The target is an oligoketide cyclase/lipid transport protein from Alphaproteobacteria. Its site is a broad, largely hydrophobic cleft, lined by strands and flanked by helices and loops.

Target sequence: MTTHAEQRLIHHTPEQLFDLVADVRRYPEFLPWCLAARIRERSSTTLVADLIIGFQMFKEQFTSHVSMDRENLVIEVEYAEGPFKYLKNRWKFIEHPDGCMIDFYVDFEFRSRLLQTVIESLFTEAVKRMVWAFEARADQLYSLQLKQG

The binder is a 93-residue minibinder with two helices, and it starts as: DERRRRRRRRRRQRRFRRRIRQFAKENSPVMDEIFSKFEKAFGKLAKKKGGDDDDEDDEEDFRKLMAMMIKLFAALWPFAIIVAMDKIERRRR

Predicted structure:
């Protein structure tokens, strides 16, 4: 069992952020590695989507099972297949005077215990590096992007 | 009027998505760089687990690790982008 939990204050409304994350169909528009998103099933509280993720020579399809609770502003995502015993992801969007406190949580376990040990140490570092790299790049590009309103 | 509030929310959401989309497009090389660093790190880990000179087993282990990391990153990516864009918007204010 490997977990990562993080809370971040984001200066948008909880409903805006909920709607952004719940709109899995549009993920290819802003996740460069996400080549396609296809909705298999959809209701007001659930959806099942196939995502095709590609990077260099790697192309992977996986199925996400999404549970959406707009009243409580919670989104839960699970993988149903592959090398994971389970992969769970939870978003909670909490009202805050300055916007929204996002409570983000990932919990996973691999079927292979050997790989579990290796990935646990890499996963925490990967999360930190990814967030940091985006923040650093955003800082670098800030002045170049100001010409757009 | 409830209809007017809904229309305002939709406009704000579209603008937010558009900014995120533009940012992600312009930062595609950053994403390639991040993956390349993990690809290199995973190659080292696969070799440590597979022994000194077993290249075929190392290659298969490496591919499995990369596939798993790609799936984990798909779960994390929206969070990372939201955090980064919020930081940019804060600096402009």
């Amino acid at each position: 069992m490997t977990t990562h939990a993080e809370q971040r204050l984001i200066h948008h409304t909880p409903e805006q952020l909920f709607d952004l994350v719940a709109d899995v169909r549009r993920y290819p528009e802003f996740l460069p590695w996400c080549l396609a998103a296809r909705i298999r099933e959809r209701s007001s509280t659930t959806l099942v989507a196939d995502l095709i993720i590609g990077f260099q020579m790697f192309k992977e399809q996986f199925t996400s099972h999404v549970s959406m609770d707009r009243e409580n502003l919670v989104i839960e995502v699970e993988y149903a297949e592959g090398p994971f015993k389970y992969l769970k992801n939870r978003w909670k969007f909490i009202e805050h005077p300055d916007g929204c406190m996002i409570d983000f949580y990932v919990d996973f376990e691999f079927r292979s215990r050997l790989l579990q040990t290796v990935i646990e140490s890499l996963f925490t570092e990967a999360v930190k590096r990814m967030v940091w790299a985006f923040e650093a790049r955003a800082d670098q590009l800030y002045s170049l992007q100001l010409k757009q309103g | 009027d409830e209809r007017r509030r809904r229309r305002r929310r939709r406009r704000r959401q579209r603008r937010f998505r558009r900014r995120i989309r533009q940012f992600a497009k312009e930062n595609s090389p950053v994403m390639d760089e991040i993956f390349s660093k993990f690809e290199k790190a995973f190659g080292k880990l696969a070799k440590k687990k597979g022994g000194d000179d077993d290249d075929e087993d190392d290659e298969e282990d490496f591919r499995k690790l990369m596939a798993m990391m790609i799936k984990l990153f798909a779960a994390l990516w929206p969070f990372a982008i939201i955090v980064a864009m919020d930081k940019i918007e804060r600096r402009r204010r």

All structures and effects described here come from computer modelling and, though plausible, have not been tested by experiment. Each step mutates the parent, the best design so far, which is replaced only when a variant outranks it. Mutated residues belong to the binder, and the residues they contact belong to the target.

Step 1 makes K71L and I88L in helix 2. Lys71 lies against the target's Phe62, Tyr79 and Phe84, and Ile88 against Ala138 and Tyr142. The ranking is essentially unchanged. Both leucines keep these neighbours, with Leu71 adding Leu87 and Leu88 adding Leu141, so extra hydrophobic contact need not bring a gain.

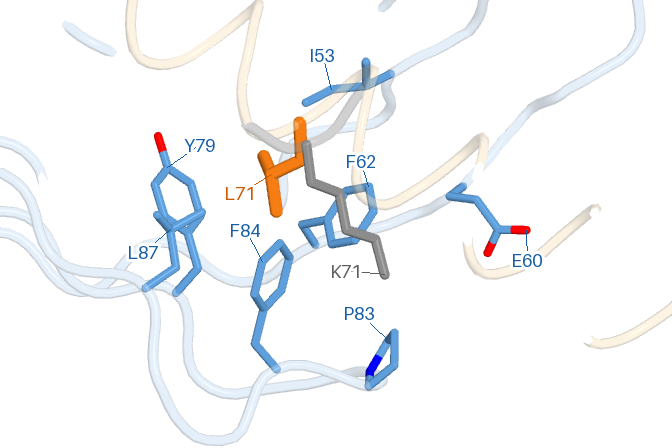
K71L near target Phe62, Tyr79 and Phe84, with the old side chain gray, the new one orange and target residues blue. In every panel, a dashed line is a polar contact in that particular model; the text counts only contacts that most of the models share.

Step 2 combines I82M and R90K in helix 2, where Ile82 nestles among Ile10, Leu20 and Trp91, and Arg90 rests on His11. The variant ranks worse. It cannot be placed reliably on the target, leaving no contacts to interpret, though flexible methionine may fit the pocket less well than branched isoleucine.

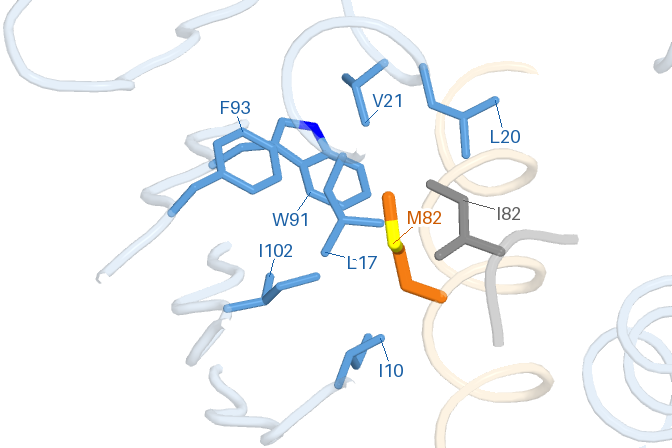
I82M among target Ile10, Leu20 and Trp91.

In step 3, M68G removes a helix 2 side chain that meets Pro83 and Phe110. The predicted effect is positive, and the variant becomes the parent. Gly68 only grazes these residues and Phe84, while several helix 1 contacts rearrange. Methionine may have crowded this spot, so that its removal lets the binder settle differently.

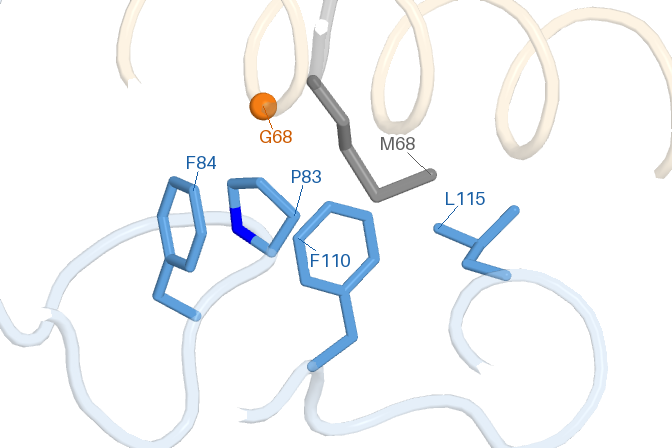
M68G beside target Pro83, Phe84 and Phe110.

Step 4 introduces V30I and L45F in helix 1 and A84V in helix 2. Val30 touches Ala133, Leu45 touches Leu114, Thr117 and Val118, and Ala84 touches Phe134. The predicted effect is neutral. Ile30 also reaches Arg137, Val84 stays on Phe134, and Phe45 finds no stable partner, so gains and losses may cancel.

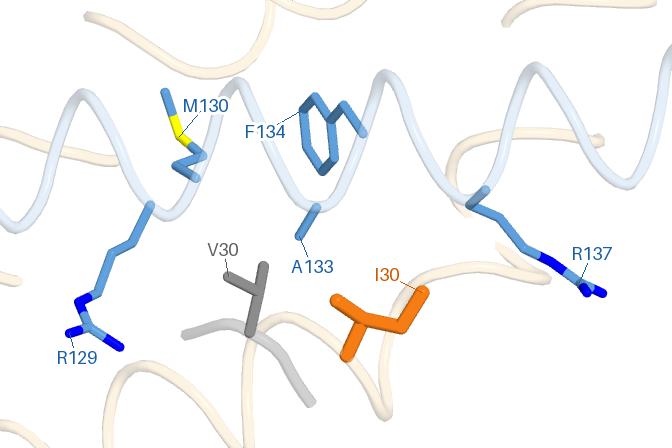
V30I near target Ala133 and Arg137.

Step 5 pairs F38I with L76M. Phe38 in helix 1 spans Val118, Ile119, Leu122 and Ala126, while Leu76 in helix 2 meets His4, Phe104, Val106 and Phe123. The variant ranks level with the parent. Ile38 retains only Leu122, and Met76 contacts His4, Phe104 and Met130. Both positions seem to accept another hydrophobic shape.

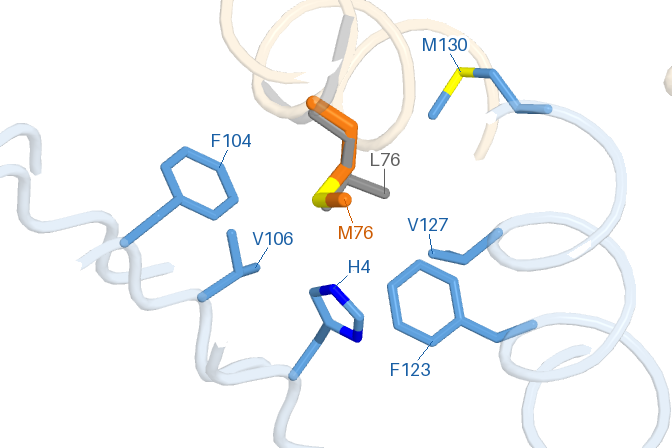
L76M among target His4, Phe104 and Met130.

Step 6 tests L45R and R90Y. Leu45 sits against the target helix bearing Leu114 and Val118, and Arg90 against His11. The pair is predicted to impair binding severely, and no reliable bound arrangement emerges. A charge beside a hydrophobic patch could be costly, but so could losing the binder's Arg90, which is also replaced in step 2.

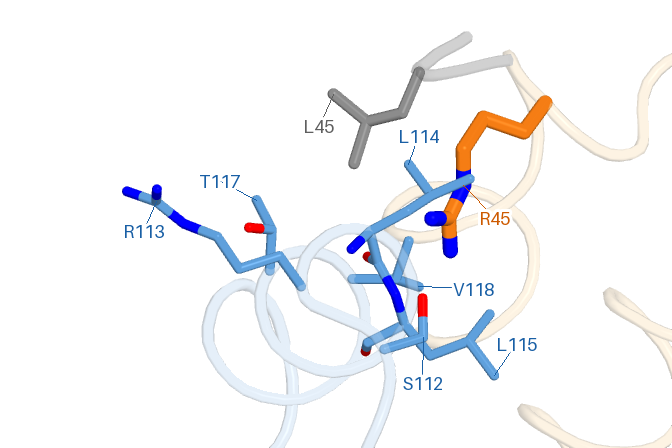
L45R, overlaid on the parent's pose, near target Leu114, Thr117 and Val118.

Step 7 makes V30E, I70L and W77Q. Val30 touches Ala133. In helix 2, Ile70 meets Trp33, Ile53 and Phe55, while Trp77 hydrogen-bonds to the Phe30 backbone and contacts Leu31, Pro32, Trp33, Met130 and Phe134. Predicted binding hardly changes. Glu30 keeps Ala133, and Leu70 lies on Ile53, Phe58 and Glu60. Gln77 retains Leu31 and Trp33 and bonds to the latter's backbone, perhaps helping to offset the missing ring.

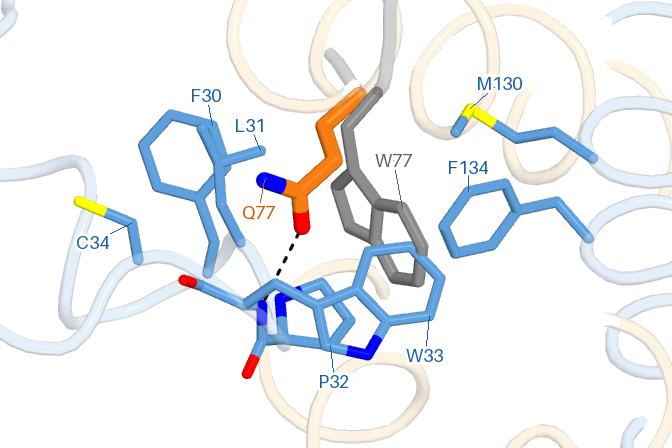
W77Q beside target Phe30, Leu31, Pro32 and Trp33.

Step 8 brings together F35H and M69P. Phe35 in helix 1 leans on Phe55, and Met69 in helix 2 brushes Phe110 and Ile119. The variant ranks far worse, and its position on the target is uncertain. Proline lacks a backbone amide hydrogen and probably disrupts the helix, although the more polar histidine may also contribute.

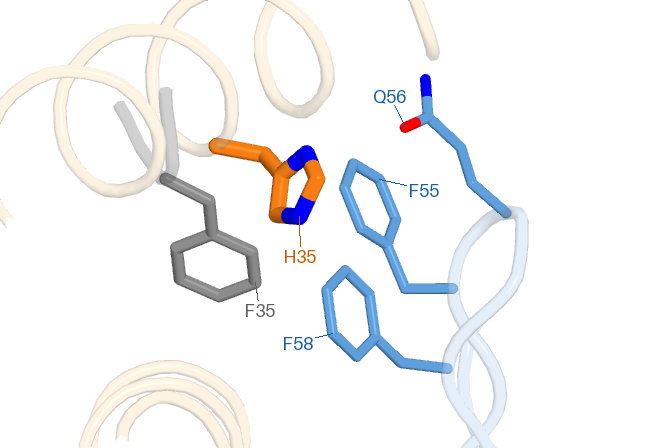
F35H near target Phe55, Gln56 and Phe58.

In step 9, F79V and V83Q alter the side of helix 2 that faces the target's strands. Phe79 contacts Glu6, Arg8, Trp91, Ile102 and Phe104, and Val83 contacts Arg8. The predicted effect is strongly negative, with no dependable model of the complex. Valine plausibly leaves the ring's space unfilled, but its effect cannot be separated from that of the glutamine.

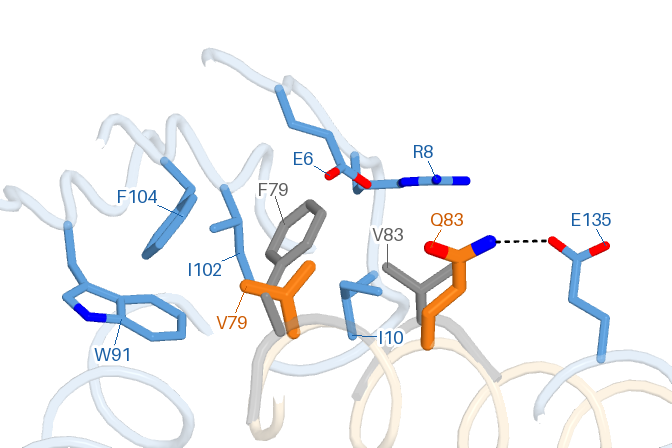
F79V and V83Q with target Arg8, Trp91, Ile102 and Phe104.

Step 10 combines R17L, F23E and I88Y. In helix 1, Arg17 touches Leu20 and pairs with Asp23 near the like-charged Arg26, while Phe23 covers Phe134, Arg137, Ala138 and Leu141. Ile88 meets Ala138 and Leu141. The variant matches the parent in silico. Leu17 barely reaches Leu20, but Glu23 forms a salt bridge with Arg137, and Tyr88 adds Tyr142 and a hydrogen bond to Gln145. The new interactions may balance those lost.

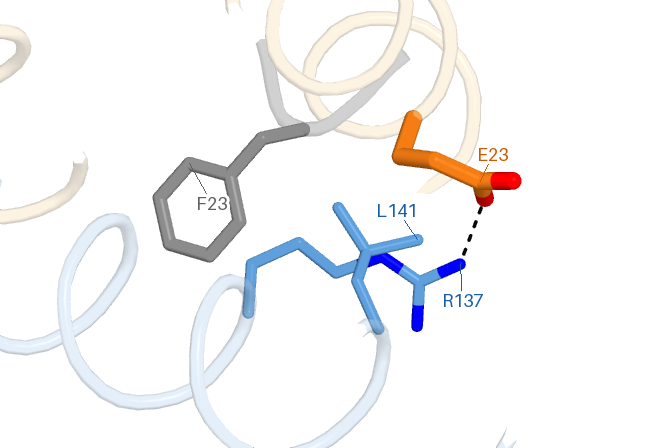
F23E near target Arg137 and Leu141, with the parent overlaid on the variant's pose.

Step 11 makes I70M and A80Q in helix 2. Ile70 lies against Trp33, Ile53 and Phe55, and Ala80 against Met130 and Phe134. The pair is predicted to improve binding and is carried forward. Met70 adds Gly54 and a backbone hydrogen bond with Trp33, while Gln80 adds Val131 and a hydrogen bond to Glu6. Either longer side chain, or both, may fill unused space.

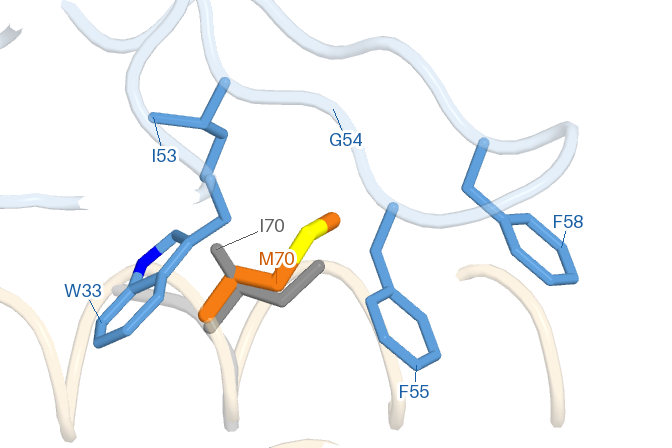
I70M among target Trp33, Ile53, Gly54 and Phe55.

Step 12 introduces L45Y and P78Q. Leu45 touches Leu114, Thr117 and Val118, and Pro78 in helix 2 touches Phe30, Leu31 and Trp91. The ranking stays about the same. Tyr45 shifts to Ser112, Leu114 and Leu115, and Gln78 gives up Leu31 while hydrogen-bonding to Tyr27, apparently an even exchange overall.

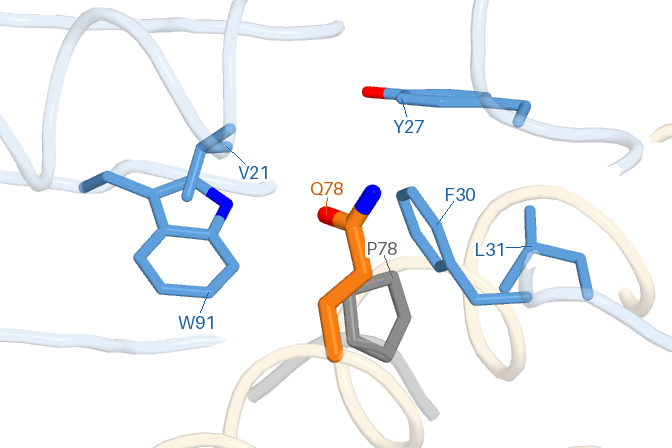
P78Q near target Tyr27, Phe30 and Trp91.

Step 13 tests Q13F and A67F. Gln13 in helix 1 just reaches Gln16, and Ala67 in helix 2 rests on Glu60. The variant underperforms in silico. Phe13 makes no lasting contact, whereas Phe67 meets Ile53, Phe58, Lys59 and Glu60. Its bulk may displace the binder, whose Arg17 loses the salt bridge to target Asp23.

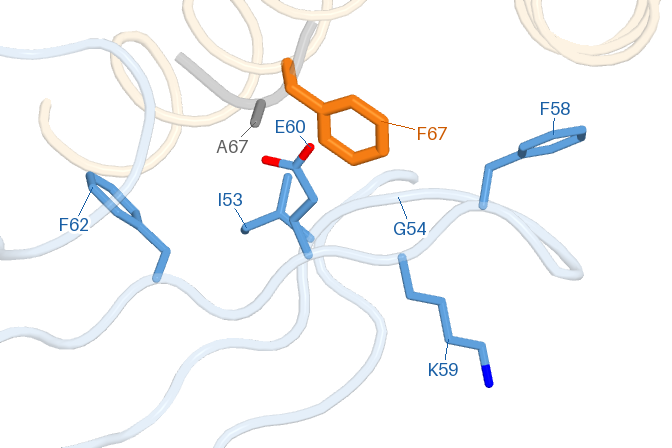
A67F beside target Ile53, Phe58, Lys59 and Glu60.

Step 14 pairs R21V with L65G. Arg21 in helix 1 forms a salt bridge with Glu29 but lies close to Arg26, and Leu65 in helix 2 contacts Leu115 and Val118. This design ranks better and becomes the parent. Val21 still touches Glu29, Gly65 only skims Leu115, and helix 1 gains contacts with target Trp33, Arg129 and Met130 while losing others. Relief of charge repulsion or of crowding could explain the gain.

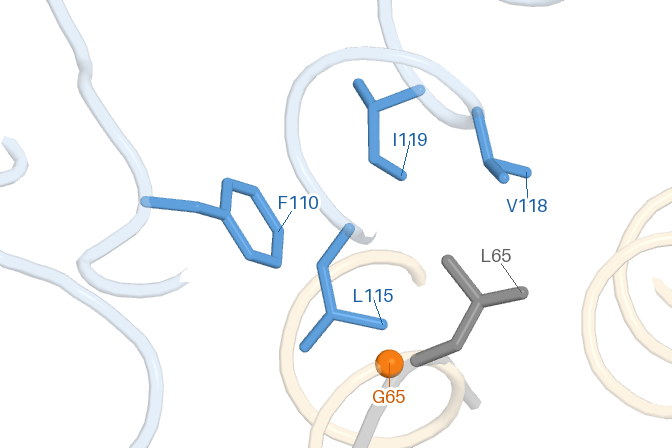
L65G near target Leu115 and Val118.

In step 15, V83F enlarges a side chain that rests on Arg8. The predicted effect is negligible. Phe83 keeps Arg8 and adds Ile10, suggesting that there is room for a ring but little reward for it.

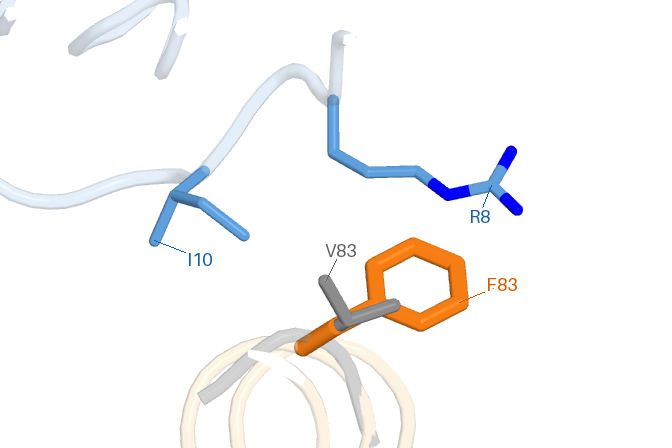
V83F beside target Arg8 and Ile10.

Step 16 makes F42L and L76V. Phe42 in helix 1 covers Leu115, Val118 and Ile119, and Leu76 meets His4, Phe104, Val106 and Phe123. The variant ranks alongside the parent. Leu42 makes only glancing contact, and Val76 keeps just Phe123. New packing by the binder's Met69 and Leu72 may compensate.

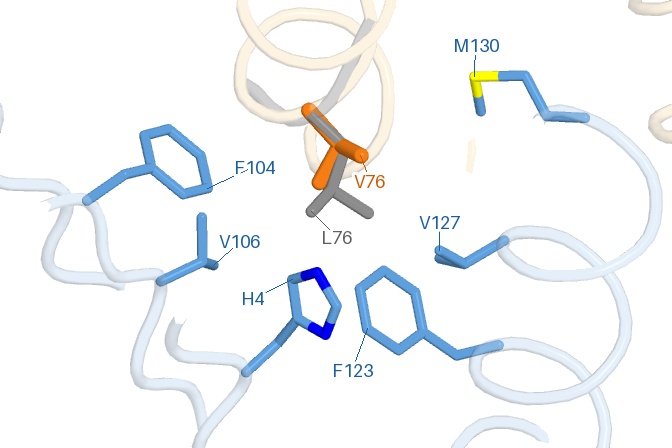
L76V among target His4, Phe104, Val106 and Phe123.

Step 17 combines R12N in helix 1 with D86V in helix 2. Arg12 hydrogen-bonds to the backbone of His11, and Asp86 bonds to both its backbone and its side chain while touching Ile10. The predicted effect is negative. Asn12 has no steady partner and Val86 retains only Ile10, so the lost hydrogen bonds to this target loop are the likely cause.

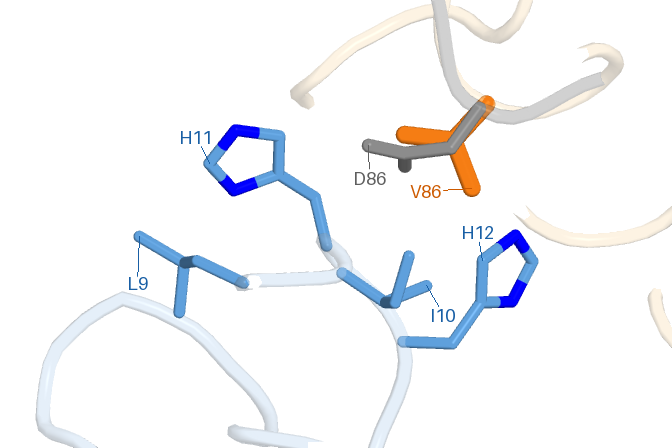
D86V near target Ile10, His11 and His12.

Step 18 introduces Q13F, V83I and A84E. Gln13 touches Gln16, Val83 touches Arg8, and Ala84 touches Phe134. The variant outperforms the parent in silico and is kept. Phe13 now lies against His12, Gln16 and Leu20. Ile83 and Glu84 keep the old partners, although Glu84 is near the like-charged target Glu135, and binder Gln80 loses its bond to Glu6. The aromatic packing may help, but Q13F finds no such contacts in step 13, so any benefit seems to depend on context.

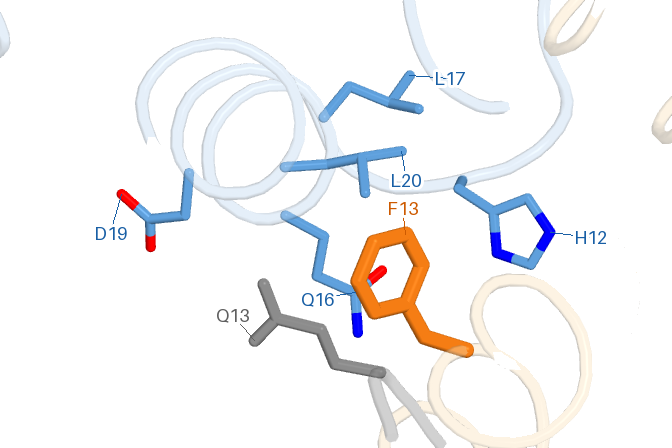
Q13F beside target His12, Gln16 and Leu20.

This design is the best overall and ranks far better than the start. It carries Q13F, R21V, L65G, M68G, I70M, A80Q, V83I and A84E.

Final sequence: DERRRRRRRRRRFRRFRRRIVQFAKENSPVMDEIFSKFEKAFGKLAKKKGGDDDDEDDEEDFRKGMAGMMKLFAALWPFQIIIEMDKIERRRR

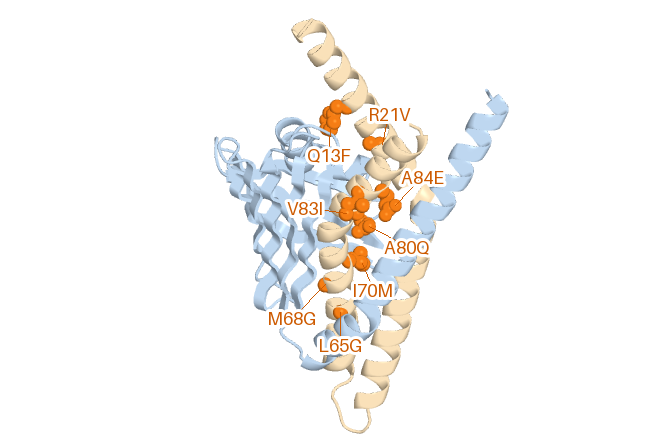
The final complex, with the target pale blue, the binder pale orange and side chains that differ from the start as orange spheres.

Against this target, the predictions favor a broad hydrophobic surface with polar anchors at its edge. On the binder's helix 2, that means an aromatic Phe79 and a branched Ile82 against the target's strands, and long, flexible side chains at 70 and 80. On helix 1, it means hydrophobic groups at 35, 38 and 42, and possibly a ring at 13. The binder's Arg12 and Asp86 supply hydrogen bonds to target His11, with binder Arg90 alongside. Small residues are favored at binder positions 65, 67 and 68, although only the gain from Gly68 is isolated by a single mutation. Positions 30, 71, 76, 83 and 88 accept other hydrophobic side chains, and 23, 77 and 78 tolerate polar ones that find a partner.

The predictions disfavor designs with proline at binder position 69, a small residue at 79, a bulky ring at 67, arginine at 45, methionine at 82, or no hydrogen bonds to target His11. Each of these cautions comes from paired mutations, so the accompanying changes, including F35H, V83Q and the replacement of Arg90, may share the responsibility.